Researcher: The target is a DUF4920 domain-containing protein from Silanimonas, possibly just one domain of it: MRTSTFRLAAALLLSLSLSPLASAASYGQPMPEGDAMPVTELLAHAEQHSGHTMKFSGRITQVCQAKGCWVMLDAGGTGIRVKTGHEFFLPKDASGTAVVFGELKPVELSAEQAQHYNEESGGGIEAGREWQILATSIVIEP

The starting design is an 80-residue minibinder: SERDREIALLQAMIATLRAIFKYISARHDYVDAQSKKKGNSKGQKRRYAQELDRLYQQLVQVTAVLAALYARLKEVKAMQ

Computed backbone of the complex, before any changes:
Amino acid sequence: MRTSTFRLAAALLLSLSLSPLASAASYGQPMPEGDAMPVTELLAHAEQHSGHTMKFSGRITQVCQAKGCWVMLDAGGTGIRVKTGHEFFLPKDASGTAVVFGELKPVELSAEQAQHYNEESGGGIEAGREWQILATSIVIEP
Amino acid sequence: SERDREIALLQAMIATLRAIFKYISARHDYVDAQSKKKGNSKGQKRRYAQELDRLYQQLVQVTAVLAALYARLKEVKAMQ
Repeated sequence: MRTSTFRLAAALLLSLSLSPLASAASYGQPMPEGDAMPVTELLAHAEQHSGHTMKFSGRITQVCQAKGCWVMLDAGGTGIRVKTGHEFFLPKDASGTAVVFGELKPVELSAEQAQHYNEESGGGIEAGREWQILATSIVIEP
Repeated sequence: SERDREIALLQAMIATLRAIFKYISARHDYVDAQSKKKGNSKGQKRRYAQELDRLYQQLVQVTAVLAALYARLKEVKAMQ
């Protein structure tokens, strides 16, 4: 019974092809298949998607420094807040791109709510209207 | 069936880890509240910060395990 150089070469190639790549990290429920809307395109159409559950994507600019319970995505000079609903928590040092599955909603922040977010970040959050996504699934791609 | 037994096991593991997750989250909230009380010394504030970080790291770890179990459960349910 001989092992061939082809079997050894195939095993070596298979192990190399299985070498770790920079991996995405998953949080919450499994990410459904389908395309994500870039949040940089979202604000021009946000009212059309209000109340809808769909996939979004964007660059991470901030992470909640209390428990990793929200992230901000860059929507082209403004931010979209993605909340975890306290069903899962993100690394506070998360960076790169997030793909998010969740419900888009407008939220009116009270002064107290804005202060709460400021305590969890570097400040600069004011009372008033913002767009939020309540996420059930987040994938972070470095 | 073997598939049904694996689903039941995964569901039991998820339920157990969700309970543990809820406990750790509640403990983090409790310690956070204690850390914000007036009159804490510098040493007490340092100990609270260390405990909050430990609890937070546990929450992130359990989050990762739950995500893997949710993914496996979906995979097993899709088997014929």

How does it sit?

Modeller: Two helices lie against the target's loops. On binder helix 1, R18 forms a salt bridge with target E87, F21 rests against target E87, F88 and F89, and S25, H28 and D29 meet target K67. On helix 2, Y56, L59 and T63 follow the target's F88 to K92 stretch, while Y70 and K74 reach its P30. All structures and effects here are computed, by comparing predicted interfaces, rather than measured.

Researcher: What does A to Q at position 71 of the binder do? The alanine only grazes target P30.

Modeller: The predicted effect is positive, and Q71 joins the parent sequence. Glutamine also just grazes P30, so local contacts don't explain the gain, though the backbone of binder S25 acquires a hydrogen bond to target K67.

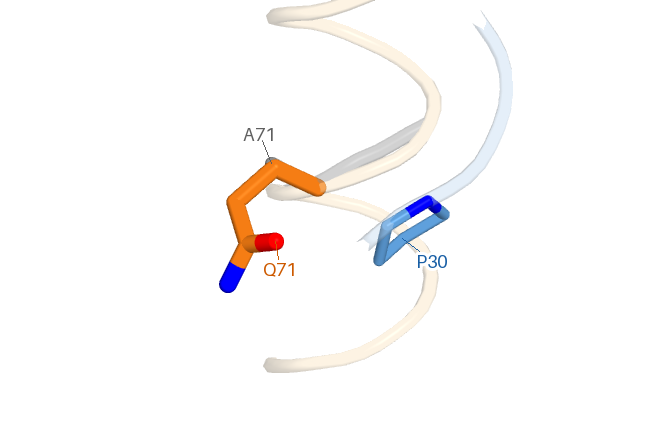
A to Q at position 71 near target P30, with the old binder laid onto the new pose, the old side chain gray, the new one orange and target residues blue. Dashes in these pictures mark polar contacts in a single prediction; the text goes by what most predictions agree on, which may be fewer bonds.

Researcher: And Y to T at position 56? The tyrosine lies against target K67 and K92 and hydrogen-bonds to the backbone of L90 and K92.

Modeller: That has a negative predicted effect. Threonine keeps only the K67 contact, probably being too short to reach the target backbone. Binder D53 gains a salt bridge with target K92 and binder V60 meets target P91, but these don't compensate.

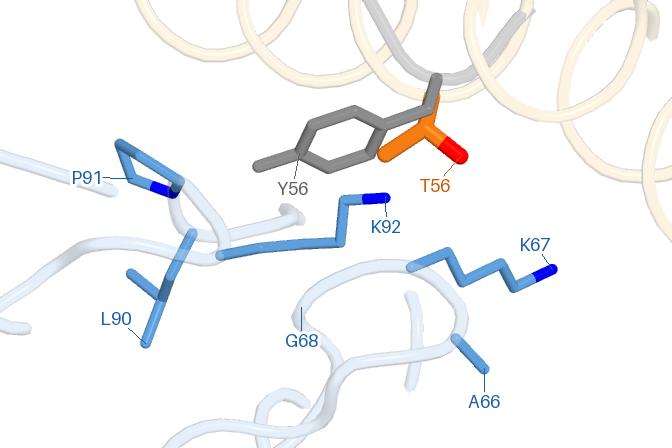
Y to T at position 56, with target K67 and L90 to K92.

Researcher: What about I to L at position 20, on helix 1, where isoleucine has no lasting target contact?

Modeller: The predicted effect is neutral, so the parent sequence keeps I20. Leucine doesn't engage the target either, which presumably leaves the interface indifferent to the swap.

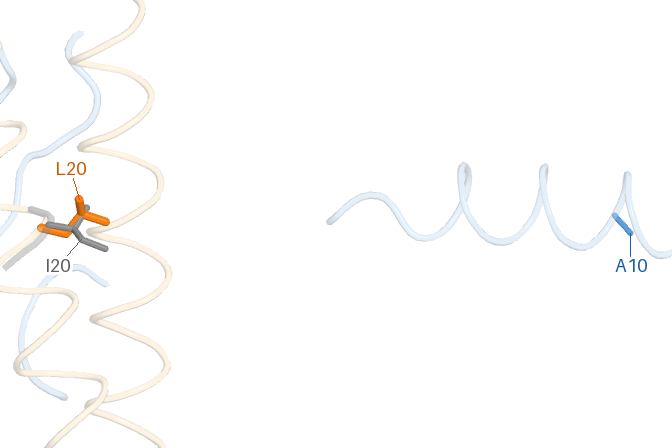
I to L at position 20, with target A10.

Researcher: Binder L59 rests on target F89. How does L to V at position 59 fare?

Modeller: Here the predicted effect is negative. Valine still touches F89, so the contacts alone don't explain it. A shorter side chain may cover the ring less snugly, and valine is generally less comfortable in a helix.

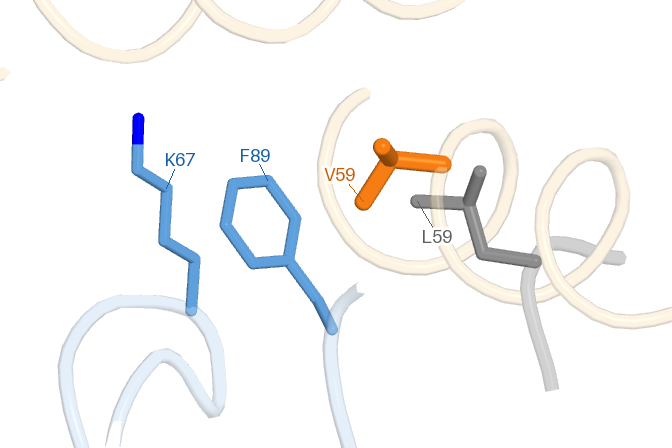
L to V at position 59, beside target K67 and F89.

Researcher: Take Y to S at position 70. The ring lies across target G28, Q29 and P30.

Modeller: The predicted effect is strongly negative. Serine reaches only P30, and binder S25 loses its backbone hydrogen bond. Glycine and proline offer a surface that suits a broad ring, and serine likely leaves most of it uncovered.

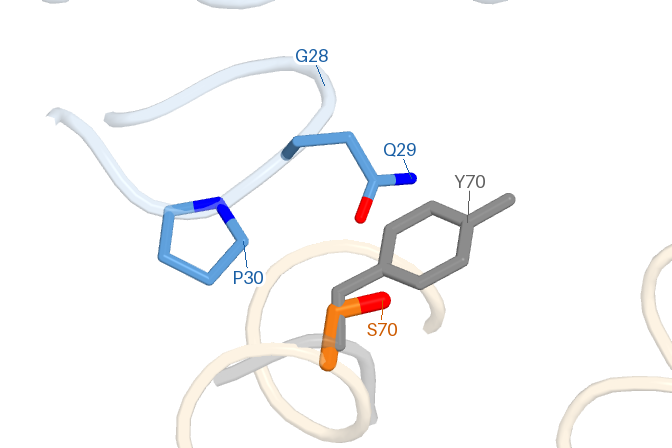
Y to S at position 70, with target G28, Q29 and P30.

Researcher: What of Y to M at position 56, replacing the tyrosine that bonds to the target backbone at L90 and K92?

Modeller: It comes out negative in the prediction. Methionine touches target K67 but gives up the K92 contact and both hydrogen bonds. A long hydrophobic side chain apparently cannot stand in for a ring tipped with a hydroxyl.

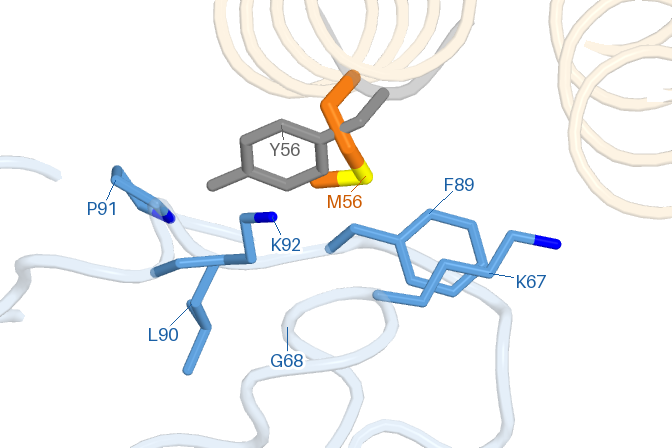
Y to M at position 56, among target K67 and F89 to K92.

Researcher: Binder T63 touches target Y27 and F88 and hydrogen-bonds to the backbone of F89. What happens with T to F at position 63?

Modeller: A large negative effect is predicted. The variant cannot be placed reliably on the target, so there are no new contacts to read. Plausibly, phenylalanine both removes the bonding hydroxyl and crowds a close-fitting spot.

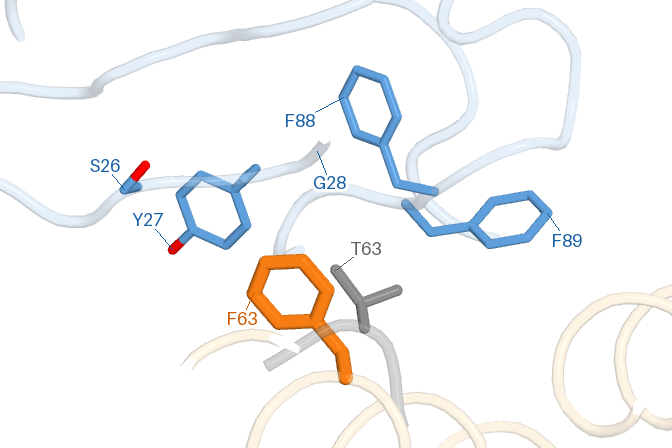
T to F at position 63, with target Y27, F88 and F89.

Researcher: And K to E at position 74, where lysine leans on target P30?

Modeller: The predicted effect is neutral, and K74 stays. Glutamate only brushes P30, suggesting that neither this contact nor the sign of the charge matters much.

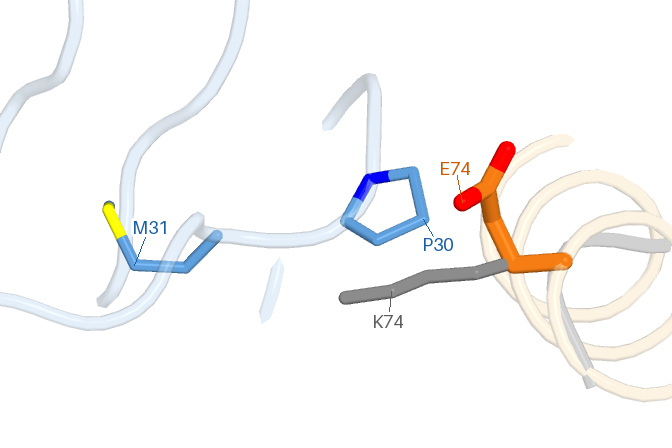
K to E at position 74, near target P30 and M31.

Researcher: Binder A67, on helix 2, lightly touches target S26 and G28. What does A to L at position 67 give?

Modeller: A strongly negative predicted effect. Leucine contacts target S26, Q29 and P30, but binder T63 loses its hydrogen bond to target F89, binder Y70 leaves target G28, and binder S25 loses its backbone bond. The extra bulk seems to prop the helix away, gaining contacts at its neighbours' expense.

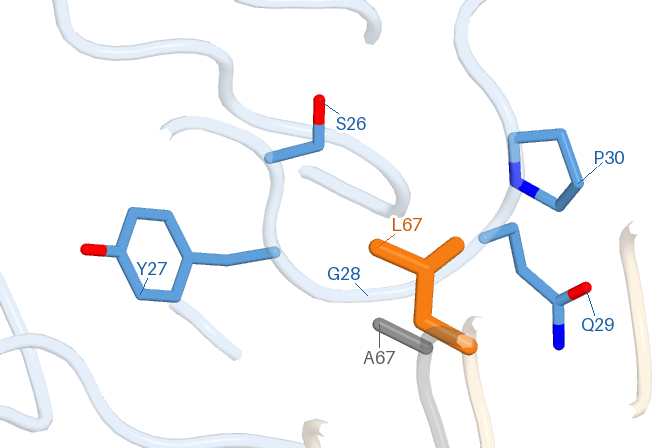
A to L at position 67, facing target S26 to P30.

Researcher: How about Y to W at position 56? Tyrosine there touches target K67 and K92, besides bonding to the target backbone.

Modeller: The predicted effect is negative. Tryptophan lies against target K67, P91 and K92 but makes neither hydrogen bond. Since aromatic packing survives, the tyrosine hydroxyl looks like the missing piece.

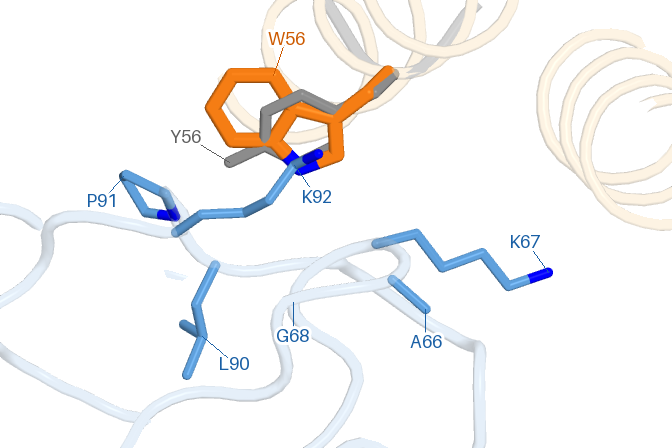
Y to W at position 56, with target K67, P91 and K92.

Researcher: And A to M at position 67, replacing the alanine that skims target S26 and G28?

Modeller: This mutation's predicted effect is strongly negative, and no dependable binding arrangement emerges. Methionine is more flexible than leucine yet also fares badly, which suggests there is room only for something small.

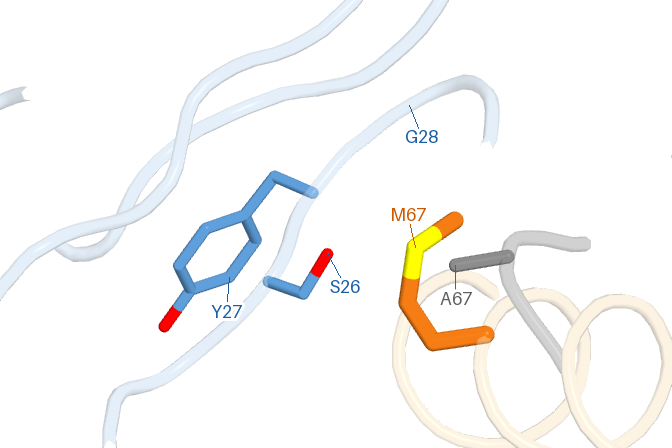
A to M at position 67, beside target S26, Y27 and G28.

Researcher: What about Y to L at position 70, where the ring covers target G28 to P30?

Modeller: The predicted effect is negative. Leucine holds Q29 and P30 but misses G28, and the distant salt bridge from binder R18 to target E87 disappears. It costs less than serine does, consistent with hydrophobic bulk partly replacing the ring.

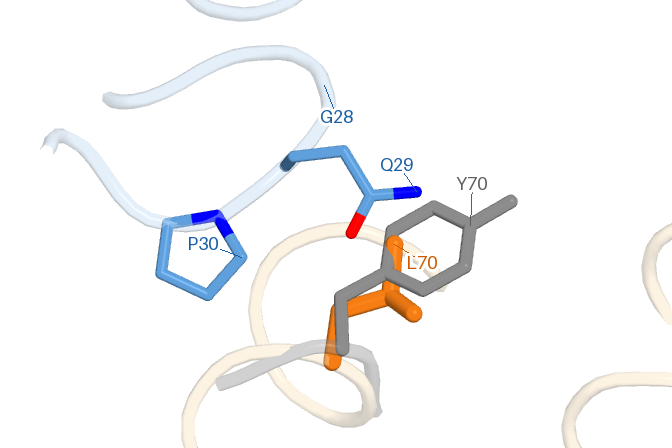
Y to L at position 70, against target G28, Q29 and P30.

Researcher: Consider Y to D at position 56. The tyrosine contacts two target lysines, K67 and K92, and the nearby backbone.

Modeller: The prediction shows a large negative effect. Aspartate forms a salt bridge with K92 but loses K67 and the backbone bonds. The binder shifts, its H28 bonding to the backbone of target A66 and its V60 meeting target P91. A charge pair seems a poor substitute for tyrosine's reach.

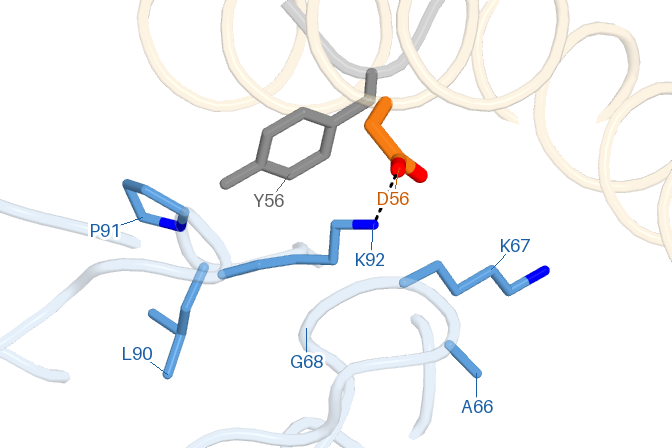
Y to D at position 56, with target A66, K67, P91 and K92.

Researcher: Binder V60, on helix 2, makes marginal contact with target F89 and L90. What does V to R at position 60 do?

Modeller: Its predicted effect is positive, so R60 joins Q71 in the parent sequence. The binder repositions, and arginine settles against target P91. No salt bridge appears, so the benefit may come from the side chain's length more than its charge.

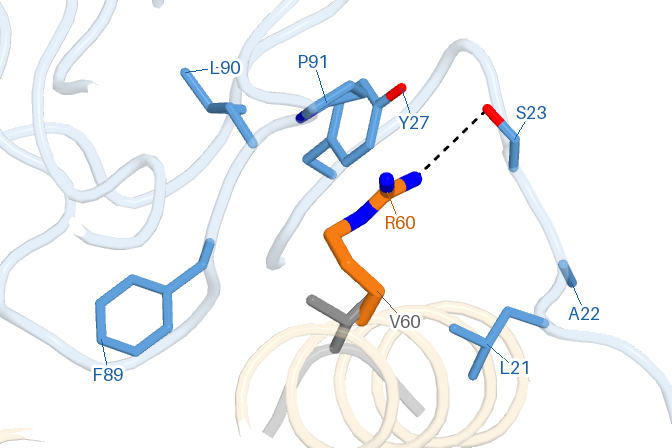
V to R at position 60, with target Y27, F89, L90 and P91.

Researcher: And S to D at position 25? The serine hydrogen-bonds to target K67 through both side chain and backbone, and touches target F89.

Modeller: A positive effect is predicted, and D25 is carried forward. Aspartate forms a salt bridge with K67, keeps F89, and both touches and hydrogen-bonds to target H86. Binder R60 also gains contact with target L90. A carboxylate probably suits this site because it can engage the lysine and histidine together.

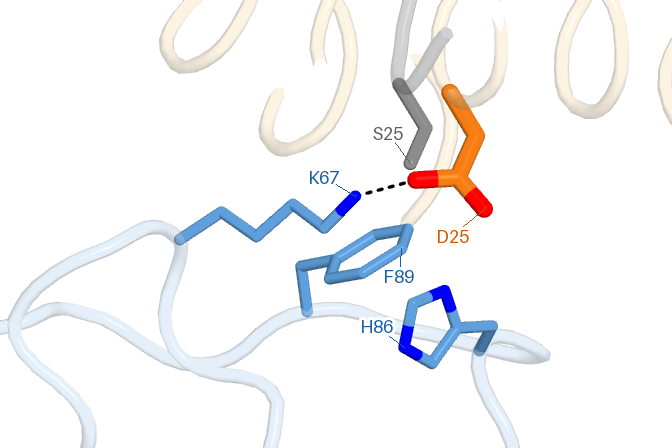
S to D at position 25, among target K67, H86 and F89.

Researcher: Binder R18 has a salt bridge with target E87. How does R to H at position 18 fare?

Modeller: The predicted effect is negative, so R18 stays. Histidine hardly reaches E87, likely because it is shorter and mostly uncharged. Binder D25 also loses its packing against target H86, as does binder Y70 against target G28.

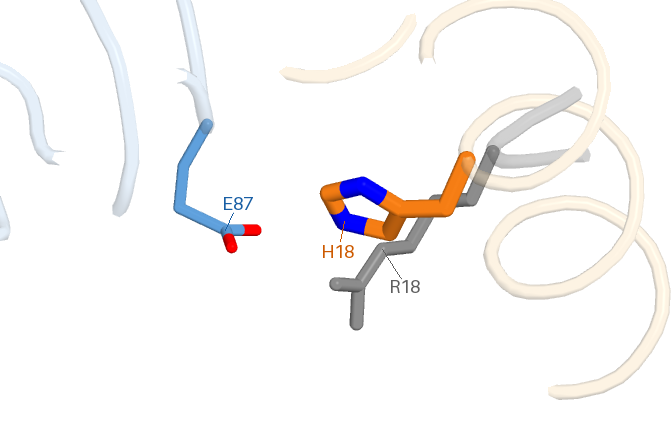
R to H at position 18, opposite target E87.

Researcher: Which design is best overall?

Modeller: The one carrying Q71, R60 and D25. Its interface is confidently predicted, and it ranks far above the start: SERDREIALLQAMIATLRAIFKYIDARHDYVDAQSKKKGNSKGQKRRYAQELDRLYQQLRQVTAVLAALYQRLKEVKAMQ

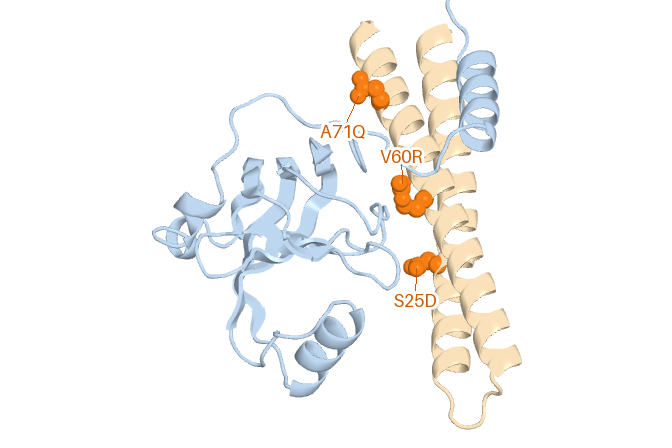
The whole final complex, with the target pale blue, the binder pale orange and side chains that differ from the start as orange spheres.

Researcher: So what does this target want from a binder?

Modeller: On helix 1, the predictions favor complementary charges: arginine at 18 for target E87, and aspartate at 25 for target K67 and H86. Binder F21, H28 and D29 also sit in the interface, though no variant tests them.

On helix 2, they favor tyrosine at 56 to bond with the target's loop backbone, leucine at 59 against target F89, and arginine at 60 along target L90 and P91. They also favor a small hydrogen-bonding threonine at 63 and a broad tyrosine ring at 70 over target G28 to P30. Glutamine at 71 helps for unclear reasons, while the mutations at 20 and 74 make little difference.

The largest predicted losses, and so the changes most worth avoiding, come from adding bulk at binder positions 63 or 67, putting aspartate at 56, or shrinking the ring at 70 to serine.